Student: I want to understand the chemical problem this site poses. The target is a phosphopantetheine-binding protein from Bacillota, and the patch is helices and loops, mostly polar, with acids and lysines side by side and little grease. What can an antibody hold on to there? Here is the target: MEEKIVRVIKENISRPVSLDKESSLAANGIDSIEFITIVIALEEEFDIKFGDMQLVYSNYKTLGQLLSTVQQVIEEKNN
And here is the starting Fv, heavy-chain then light-chain: VH: DVQLQESGPSLVKPSQTLSLTCSVTGDSITNNHWSWIRKFPGNRLEYMGYVDYNGNTFYNPSLKSRISITRDTSKNQYYLDLNSVTTEDTATYYCANLSYGYWGQGTLVTVSA VL: DIVLTQSPATLSVTPGNSVSLSCRASQSVVGSLHWYQQKSHESPRLLIKYVYWRASGIPSRFRGRGRGTRFRLSINSVETEDFGMYFCQQDYDDPITFGGGTKLEIK

This is the structural model for those sequences.
Amino acid sequence: MEEKIVRVIKENISRPVSLDKESSLAANGIDSIEFITIVIALEEEFDIKFGDMQLVYSNYKTLGQLLSTVQQVIEEKNN
Amino acid sequence: DVQLQESGPSLVKPSQTLSLTCSVTGDSITNNHWSWIRKFPGNRLEYMGYVDYNGNTFYNPSLKSRISITRDTSKNQYYLDLNSVTTEDTATYYCANLSYGYWGQGTLVTVSA
Amino acid sequence: DIVLTQSPATLSVTPGNSVSLSCRASQSVVGSLHWYQQKSHESPRLLIKYVYWRASGIPSRFRGRGRGTRFRLSINSVETEDFGMYFCQQDYDDPITFGGGTKLEIK
Repeated sequence: MEEKIVRVIKENISRPVSLDKESSLAANGIDSIEFITIVIALEEEFDIKFGDMQLVYSNYKTLGQLLSTVQQVIEEKNN
Repeated sequence: DVQLQESGPSLVKPSQTLSLTCSVTGDSITNNHWSWIRKFPGNRLEYMGYVDYNGNTFYNPSLKSRISITRDTSKNQYYLDLNSVTTEDTATYYCANLSYGYWGQGTLVTVSA
Repeated sequence: DIVLTQSPATLSVTPGNSVSLSCRASQSVVGSLHWYQQKSHESPRLLIKYVYWRASGIPSRFRGRGRGTRFRLSINSVETEDFGMYFCQQDYDDPITFGGGTKLEIK
């Protein structure tokens, strides 16, 4: 599951950088505009919907926080 | 392969300063954050503070007036000073990089008259 | 400070059975919730980062999950090597905090 989430993220960033869960979104090549594109791509790939607070770019200090949020939303859908 | 090793005295008298060294191999201390954590008798863990890649520090407010964390990038070492210790500061002290889960072996420091 | 409350304080289990350990945060940590194991006379060992993601070398019987401010560590088919202390830790907000721990012991 992590691999699928990471693949969708990588397909939607403009610069090929090595992703690091401990780094900020910006350091991973994800700015606030790319973040919205990635969220839309994740919603389509996994047939999920993020809540209002989950769509706030500044709530994610690291990529690991975003990955955890995506997994949580996927699991909530499947329950 | 990243390794951390604490060194310093195992016994400190009340009112003195506890001083510890963390020696890091396999990575530069100018990357990421480097922390001090202690474990009290009874298995309670307390985060003490860190030094970051720029040399900036954060200290737990519970220790703010007593703690100092410094580094020497040429030796790839960082340091803990805890002033005015009491017997309540008796603990096992760890240096760690919590981002990646690297911990030293820990060193027991006893504060006793 | 974000308070992490672990329960139970002690969990007795016969090897081969499964257990689930609880950690509750006093506020949202946005997935910055991590799990450590500490055996006697050893340093803490990172088990799981960001609620779900096992660290390198951690057996698949260790599994994390969470919803809101409630987090769990599951151990399927506990082995004798699994006995020891388990801590949750958050680094969403300073200061970094740890839970009080759960002792996993043989029944």

Tutor: Largely aromatic rings, hydrogen bonds and matched charges. In the starting model, light-chain CDR-L2 does most of the work. Its Tyr50 reaches target residues Lys21, Glu22, Thr62, Gly64, Gln65 and Ser68, while heavy-chain CDR-H3 sits near Asp20 and Glu22. Residues are numbered straight along each chain. Bear in mind that the structures are modelled, and every verdict on binding is a forecast drawn from a score of the modelled interface, not a measurement.

Student: Start with heavy-chain p.Tyr100Gln in CDR-H3. Tyr100 hydrogen-bonds to the target's Asp20 and packs against Glu22. Would this swap be considered affinity-maturing?

Tutor: No, predicted affinity stays about flat, so the template is unchanged. Gln100 finds no steady contact with the target, though light-chain Tyr92 now packs on Gln65. That new contact may offset the loss, but the model can't prove it.

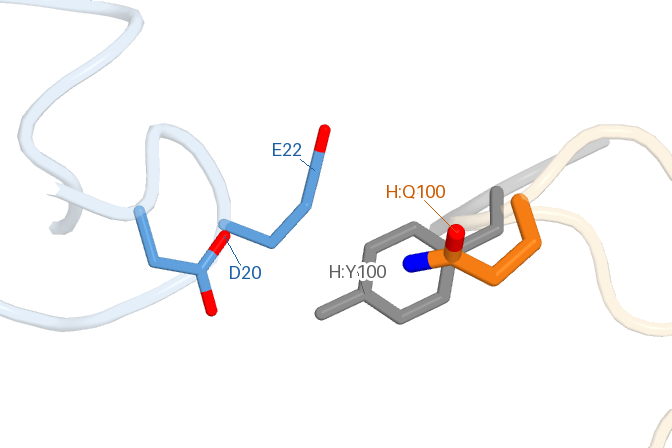
Heavy-chain p.Tyr100Gln, with the old side chain in gray, the new one in orange and target residues Asp20 and Glu22 in blue. Only one of the repeated predictions is pictured each time, with dashes for its possible hydrogen bonds; only those that persist from model to model count as bonds in the text.

Student: Next, a double mutant: heavy-chain p.Ser99Ala with light-chain p.Gly31Arg. Ser99 packs on the target's Glu22, and Gly31, in CDR-L1, only grazes Ser68. Keep it or drop it?

Tutor: Drop it; predicted binding suffers badly. The modelling can't settle on a trustworthy placement, so there are no new contacts to read. A large, charged Arg replacing Gly could well clash with its surroundings, but with two swaps made together, neither can be blamed.

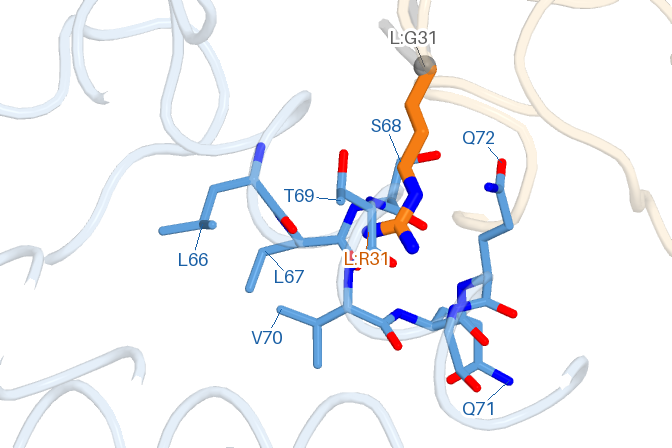
Light-chain p.Gly31Arg laid onto the earlier design's pose, near target residues Leu67, Ser68 and Gln71.

Student: True or false: light-chain p.Ser32Gly would impair recognition of the target? Ser32 is in CDR-L1, and its side chain hydrogen-bonds to Gln65.

Tutor: False; recognition is predicted to improve, and Gly32 enters the template. Gly32 itself has only a faint contact with Gln65. Meanwhile light-chain Tyr92 gains a hydrogen bond to the backbone of Asn59 and packs on Gln65. Perhaps the smaller residue leaves Tyr92 more room.

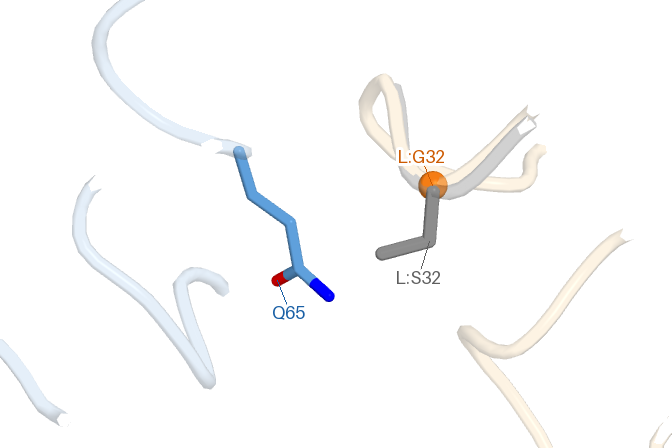
Light-chain p.Ser32Gly beside the target's Gln65.

Student: Then consider light-chain p.Tyr92Leu, in CDR-L3. Tyr92 now hydrogen-bonds to the backbone of Asn59, packs on Lys61 and Gln65, and uses its own backbone to hydrogen-bond to Lys61. Is the mutant a stronger binder than the template, or a weaker one?

Tutor: A much weaker one, by prediction, so Tyr92 stays. Only the backbone hydrogen bond to Lys61 survives. Leu is greasy and cannot hydrogen-bond through its side chain, which probably suits these polar neighbors poorly.

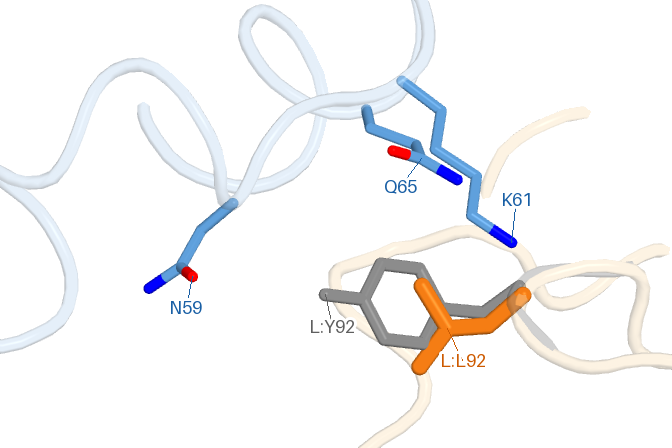
Light-chain p.Tyr92Leu facing target residues Asn59, Lys61 and Gln65.

Student: Now two light-chain swaps together, p.Gly31Ala and p.Tyr52Phe. Gly31 lightly touches Gln65 and Ser68; Tyr52, in CDR-L2, packs along Ser68, Gln71, Gln72 and Glu75. Does the pair mature affinity?

Tutor: No, it is predicted to erode affinity severely, and the template stands. No reliable pose emerges, so the contacts explain nothing. The pair alone can't tell us which swap does the harm.

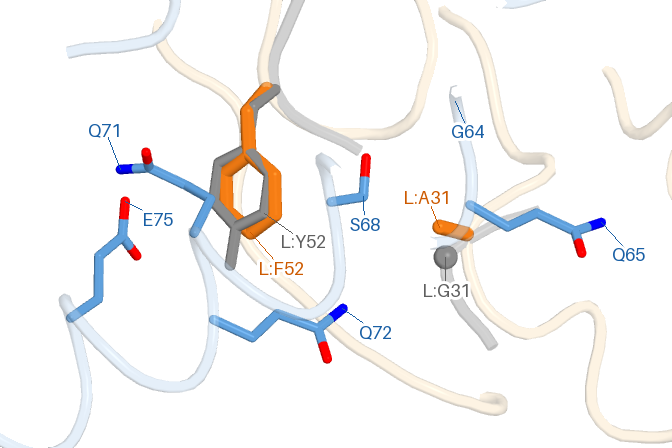
Light-chain p.Gly31Ala and p.Tyr52Phe near target residues Gln65, Ser68, Gln71, Gln72 and Glu75.

Student: What about light-chain p.Val51Leu, also in CDR-L2? Val51 has just a slight contact with Ser68. Would you keep it?

Tutor: No, drop it; binding is predicted to weaken, plainly though not drastically. Leu51 does pack on Ser68, and the backbones of Gly31 and Gly66 gain hydrogen bonds to Ser68 and Gln72. But Tyr50 loses its backbone hydrogen bond to Ser68, and Tyr92 loses its contacts with Asn59 and Gln65. The bulkier side chain may be nudging its neighbors out of place.

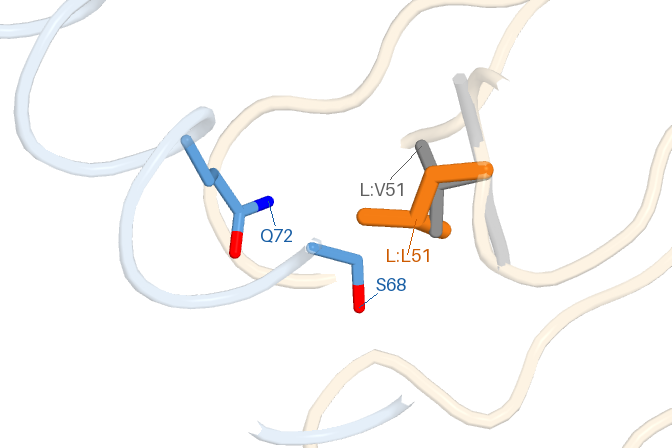
Light-chain p.Val51Leu beside target residues Ser68 and Gln72.

Student: Light-chain p.Trp53Tyr, then. Trp53 in CDR-L2 packs on Glu2, Lys21, Leu67 and Gln71. Someone might state that this swap would impair recognition. True?

Tutor: Not true; the prediction is better recognition, and Tyr53 joins the template. Tyr53 packs on Glu2, Lys21, Leu67 and Ser68, and hydrogen-bonds to Gln71 and to the backbones of Leu67 and Ser68. The smaller ring may simply fit better. This mutant doesn't show whether the hydrogen bonds matter.

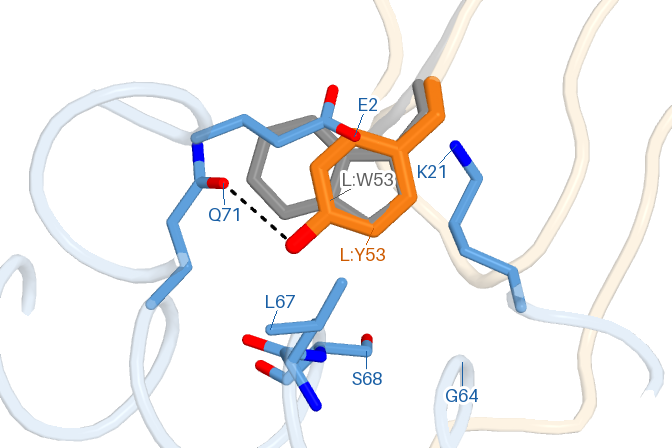
Light-chain p.Trp53Tyr among target residues Glu2, Lys21, Leu67, Ser68 and Gln71.

Student: Let me try light-chain p.Tyr52Phe by itself. In this template Tyr52 packs on Ser68, Gln71 and Glu75. Stronger binder or weaker?

Tutor: Neither; it is predicted to bind about equally, so Tyr52 remains. Phe52 packs on the same three residues plus Gln72, while Tyr92 loses its packing on Gln65. The ring seems to matter more here than the hydroxyl. It also shifts suspicion for the earlier double mutant toward Gly31Ala, though that was tested on a different template.

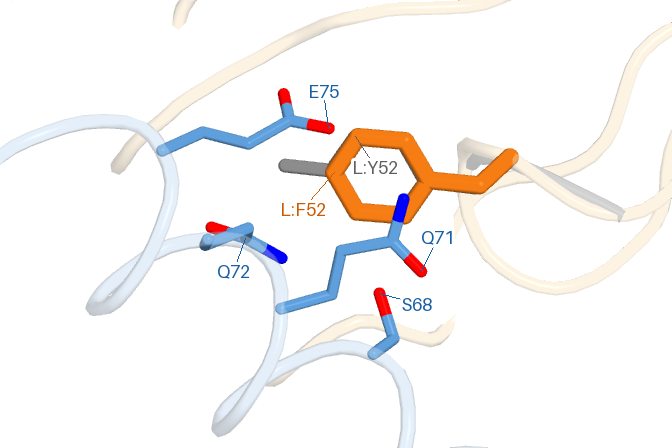
Light-chain p.Tyr52Phe along target residues Ser68, Gln71, Gln72 and Glu75.

Student: So test Gly31 alone, with light-chain p.Gly31Asn. The glycine has only a marginal contact with Ser68. Would that be an affinity-maturing swap?

Tutor: No, it is predicted to erode affinity heavily, and Gly31 stays. The mutant has no dependable pose. As a single swap, it does suggest that this spot has little room for a side chain.

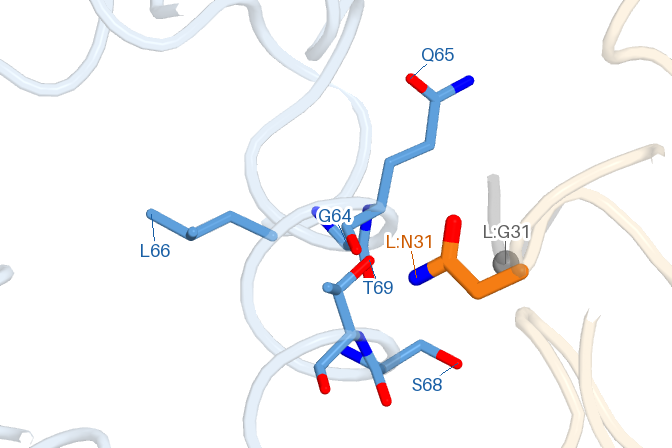
Light-chain p.Gly31Asn laid onto the earlier design's pose, near target residues Gln65 and Ser68.

Student: On to the central residue: light-chain p.Tyr50Asp. Tyr50 packs on Lys21, Glu22, Gly64 and Gln65, hydrogen-bonds to Glu22, Thr62 and the backbone of Lys21, and pairs its own backbone with Ser68. Keep or drop?

Tutor: Drop it; predicted binding collapses. The model gives no credible placement for Asp50. The swap removes a large aromatic ring and puts a negative charge near the target's Glu22, either of which could hurt.

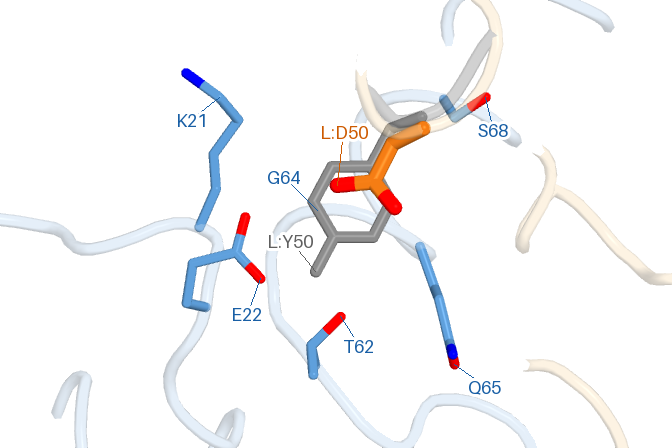
Light-chain p.Tyr50Asp laid onto the earlier design's pose, near target residues Lys21, Glu22, Thr62, Gln65 and Ser68.

Student: Back to CDR-H3, with heavy-chain p.Ser99Tyr. Ser99 packs on Glu22. Is it true that this swap would impair recognition?

Tutor: True, recognition is predicted to be strongly impaired, so Ser99 stays. Tyr99 still packs on Glu22, but neighboring heavy-chain Tyr100 loses its contacts with Asp20 and Glu22. The bulky ring may crowd it out. Yet losing those contacts cost little in the Tyr100Gln mutant, so they don't fully explain this drop.

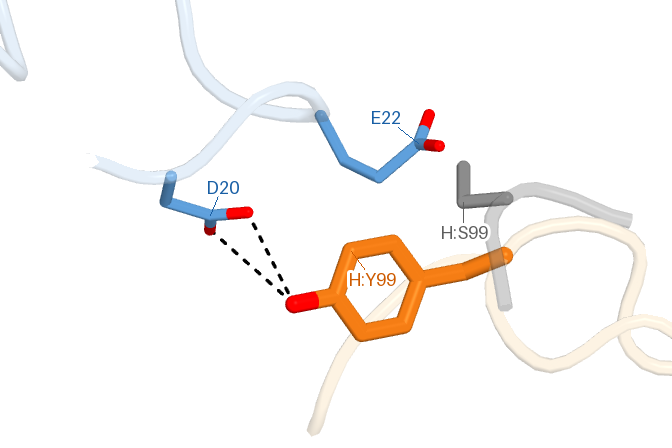
Heavy-chain p.Ser99Tyr near target residues Asp20 and Glu22.

Student: Light-chain p.Tyr53Asp next. Tyr53 packs on Glu2, Lys21, Leu67 and Ser68, with hydrogen bonds to Gln71 and the backbones of Leu67 and Ser68. Which is it, a stronger binder than the template or a weaker one?

Tutor: A far weaker one, according to the prediction, so Tyr53 is retained. No pose can be trusted here. Asp lacks the ring that covers Leu67, and its charge matches that of nearby Glu2.

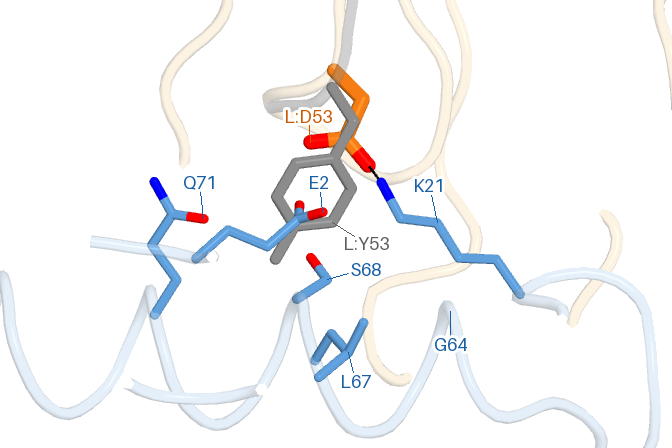
Light-chain p.Tyr53Asp near target residues Glu2, Lys21, Leu67, Ser68 and Gln71.

Student: Another pair: heavy-chain p.Ser99Arg with light-chain p.Tyr92Asn. Ser99 packs on Glu22. Tyr92 packs on Lys61 and Gln65 and makes a backbone hydrogen bond to Lys61. Would you call the pair affinity-maturing?

Tutor: Yes, it is predicted to improve affinity, and both swaps enter the template. Arg99 packs on Glu22, where its positive charge should be welcome. Asn92 keeps the backbone hydrogen bond to Lys61 and adds a side-chain one to Gln65. The backbones of light-chain Val29 and Val30 also gain hydrogen bonds to Gln65. How much each swap contributes stays unknown.

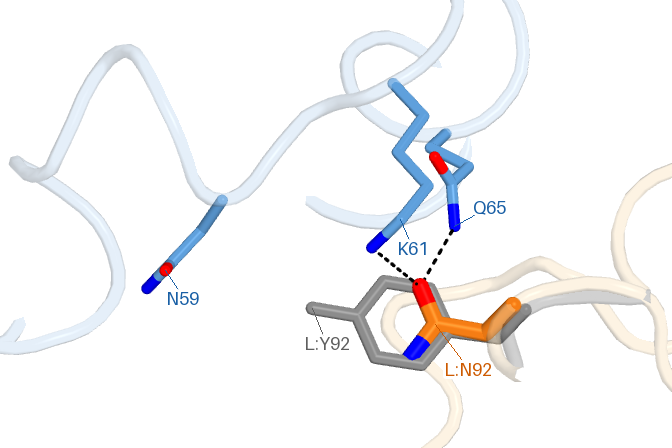
Light-chain p.Tyr92Asn facing target residues Asn59, Lys61 and Gln65.

Student: Now light-chain p.Gly31Ala with p.Tyr50Asn. Gly31 faintly touches Gln65 and Ser68, while Tyr50 still has its broad set of contacts from Lys21 to Ser68. Keep the mutant or drop it?

Tutor: Drop it; binding is predicted to suffer greatly. Again there is no pose worth interpreting. Asn is uncharged but has no ring, so losing Tyr50's aromatic bulk is a plausible cause. Gly31Ala may contribute too, and the pair can't separate them.

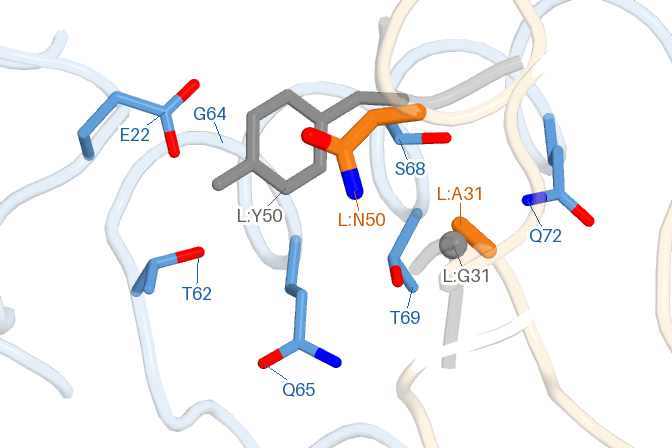
Light-chain p.Gly31Ala and p.Tyr50Asn laid onto the earlier design's pose, near target residues Glu22, Thr62, Gln65 and Ser68.

Student: Consider light-chain p.Tyr53Phe. It takes away the hydroxyl from a residue that packs on Glu2, Lys21, Leu67 and Ser68 and hydrogen-bonds to Gln71 and the backbones of Leu67 and Ser68. Would it impair recognition?

Tutor: Not by prediction; recognition stays about level, and Tyr53 remains in the template. Phe53 packs on the same four residues without the hydrogen bonds. The ring therefore appears to supply most of the benefit.

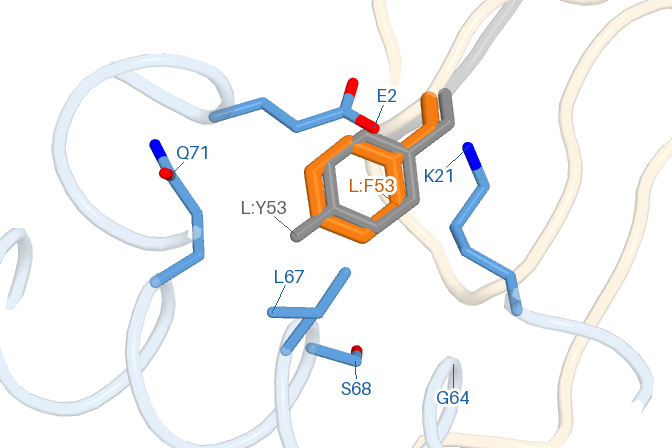
Light-chain p.Tyr53Phe among target residues Glu2, Lys21, Leu67, Ser68 and Gln71.

Student: And light-chain p.Tyr53Asp once more, now that the template carries Arg99 and Asn92? Tyr53 has the same contacts as before. Stronger or weaker?

Tutor: Much weaker, the prediction says, so the template holds. This time Asp53 can be placed: it forms a salt bridge with Lys21 but sits close to Glu2, a like charge. Heavy-chain Tyr100 loses its hydrogen bond to Asp20, and Tyr50 no longer packs on Lys21. One salt bridge apparently doesn't repay the lost ring.

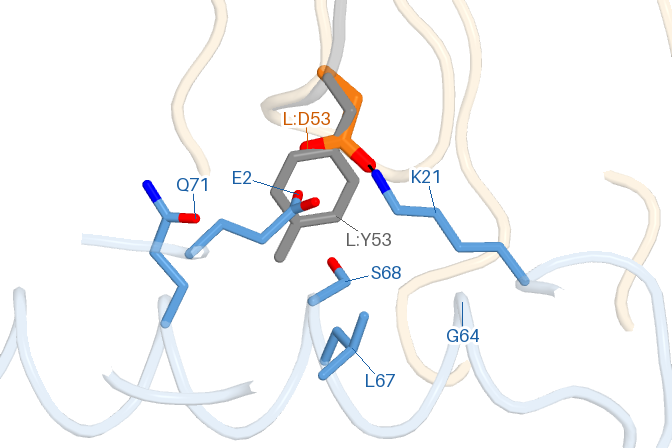
Light-chain p.Tyr53Asp near target residues Glu2, Lys21, Leu67 and Gln71.

Student: Where does that leave the best design?

Tutor: It is the template with heavy-chain Ser99Arg and light-chain Ser32Gly, Trp53Tyr and Tyr92Asn, predicted to bind far better than the start: VH: DVQLQESGPSLVKPSQTLSLTCSVTGDSITNNHWSWIRKFPGNRLEYMGYVDYNGNTFYNPSLKSRISITRDTSKNQYYLDLNSVTTEDTATYYCANLRYGYWGQGTLVTVSA VL: DIVLTQSPATLSVTPGNSVSLSCRASQSVVGGLHWYQQKSHESPRLLIKYVYYRASGIPSRFRGRGRGTRFRLSINSVETEDFGMYFCQQDNDDPITFGGGTKLEIK

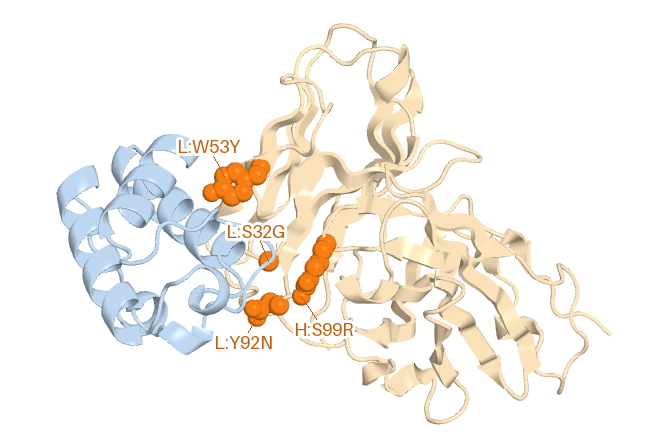
The whole final complex, target in pale blue and binder in pale orange, with side chains that differ from the start as orange spheres.

Student: So what does this target want from a binder?

Tutor: The predictions favor an aromatic CDR-L2 on the light-chain. Position 50 wants Tyr, which packs and hydrogen-bonds at once; Asp fails there, and Asn fails alongside Gly31Ala. Position 53 wants a ring of modest size: Tyr beats Trp, Phe matches Tyr, and Asp fails twice. Position 52 accepts Tyr or Phe, and position 51 prefers Val to the larger Leu.

Student: And the other loops?

Tutor: In CDR-L1, keep Gly31, since Asn alone is costly and the mutants carrying Arg or Ala also fail, though each had a partner swap. Gly is favored over Ser at 32. At light-chain 92, choose a side chain that can hydrogen-bond: Tyr and Asn both serve, Leu doesn't. At heavy-chain 99, Arg looks suitable beside Glu22 and Tyr doesn't, but Arg was only tried together with Asn92. Heavy-chain Tyr100 looks replaceable, judging by one swap in the starting design.

Student: What should I avoid most?

Tutor: Acids facing Glu2 or Glu22, bulk at light-chain 31, and trading a CDR-L2 ring for a small polar residue. Light-chain Lys49, which forms a salt bridge with Glu22, fits the same charge logic, although no mutant tests it.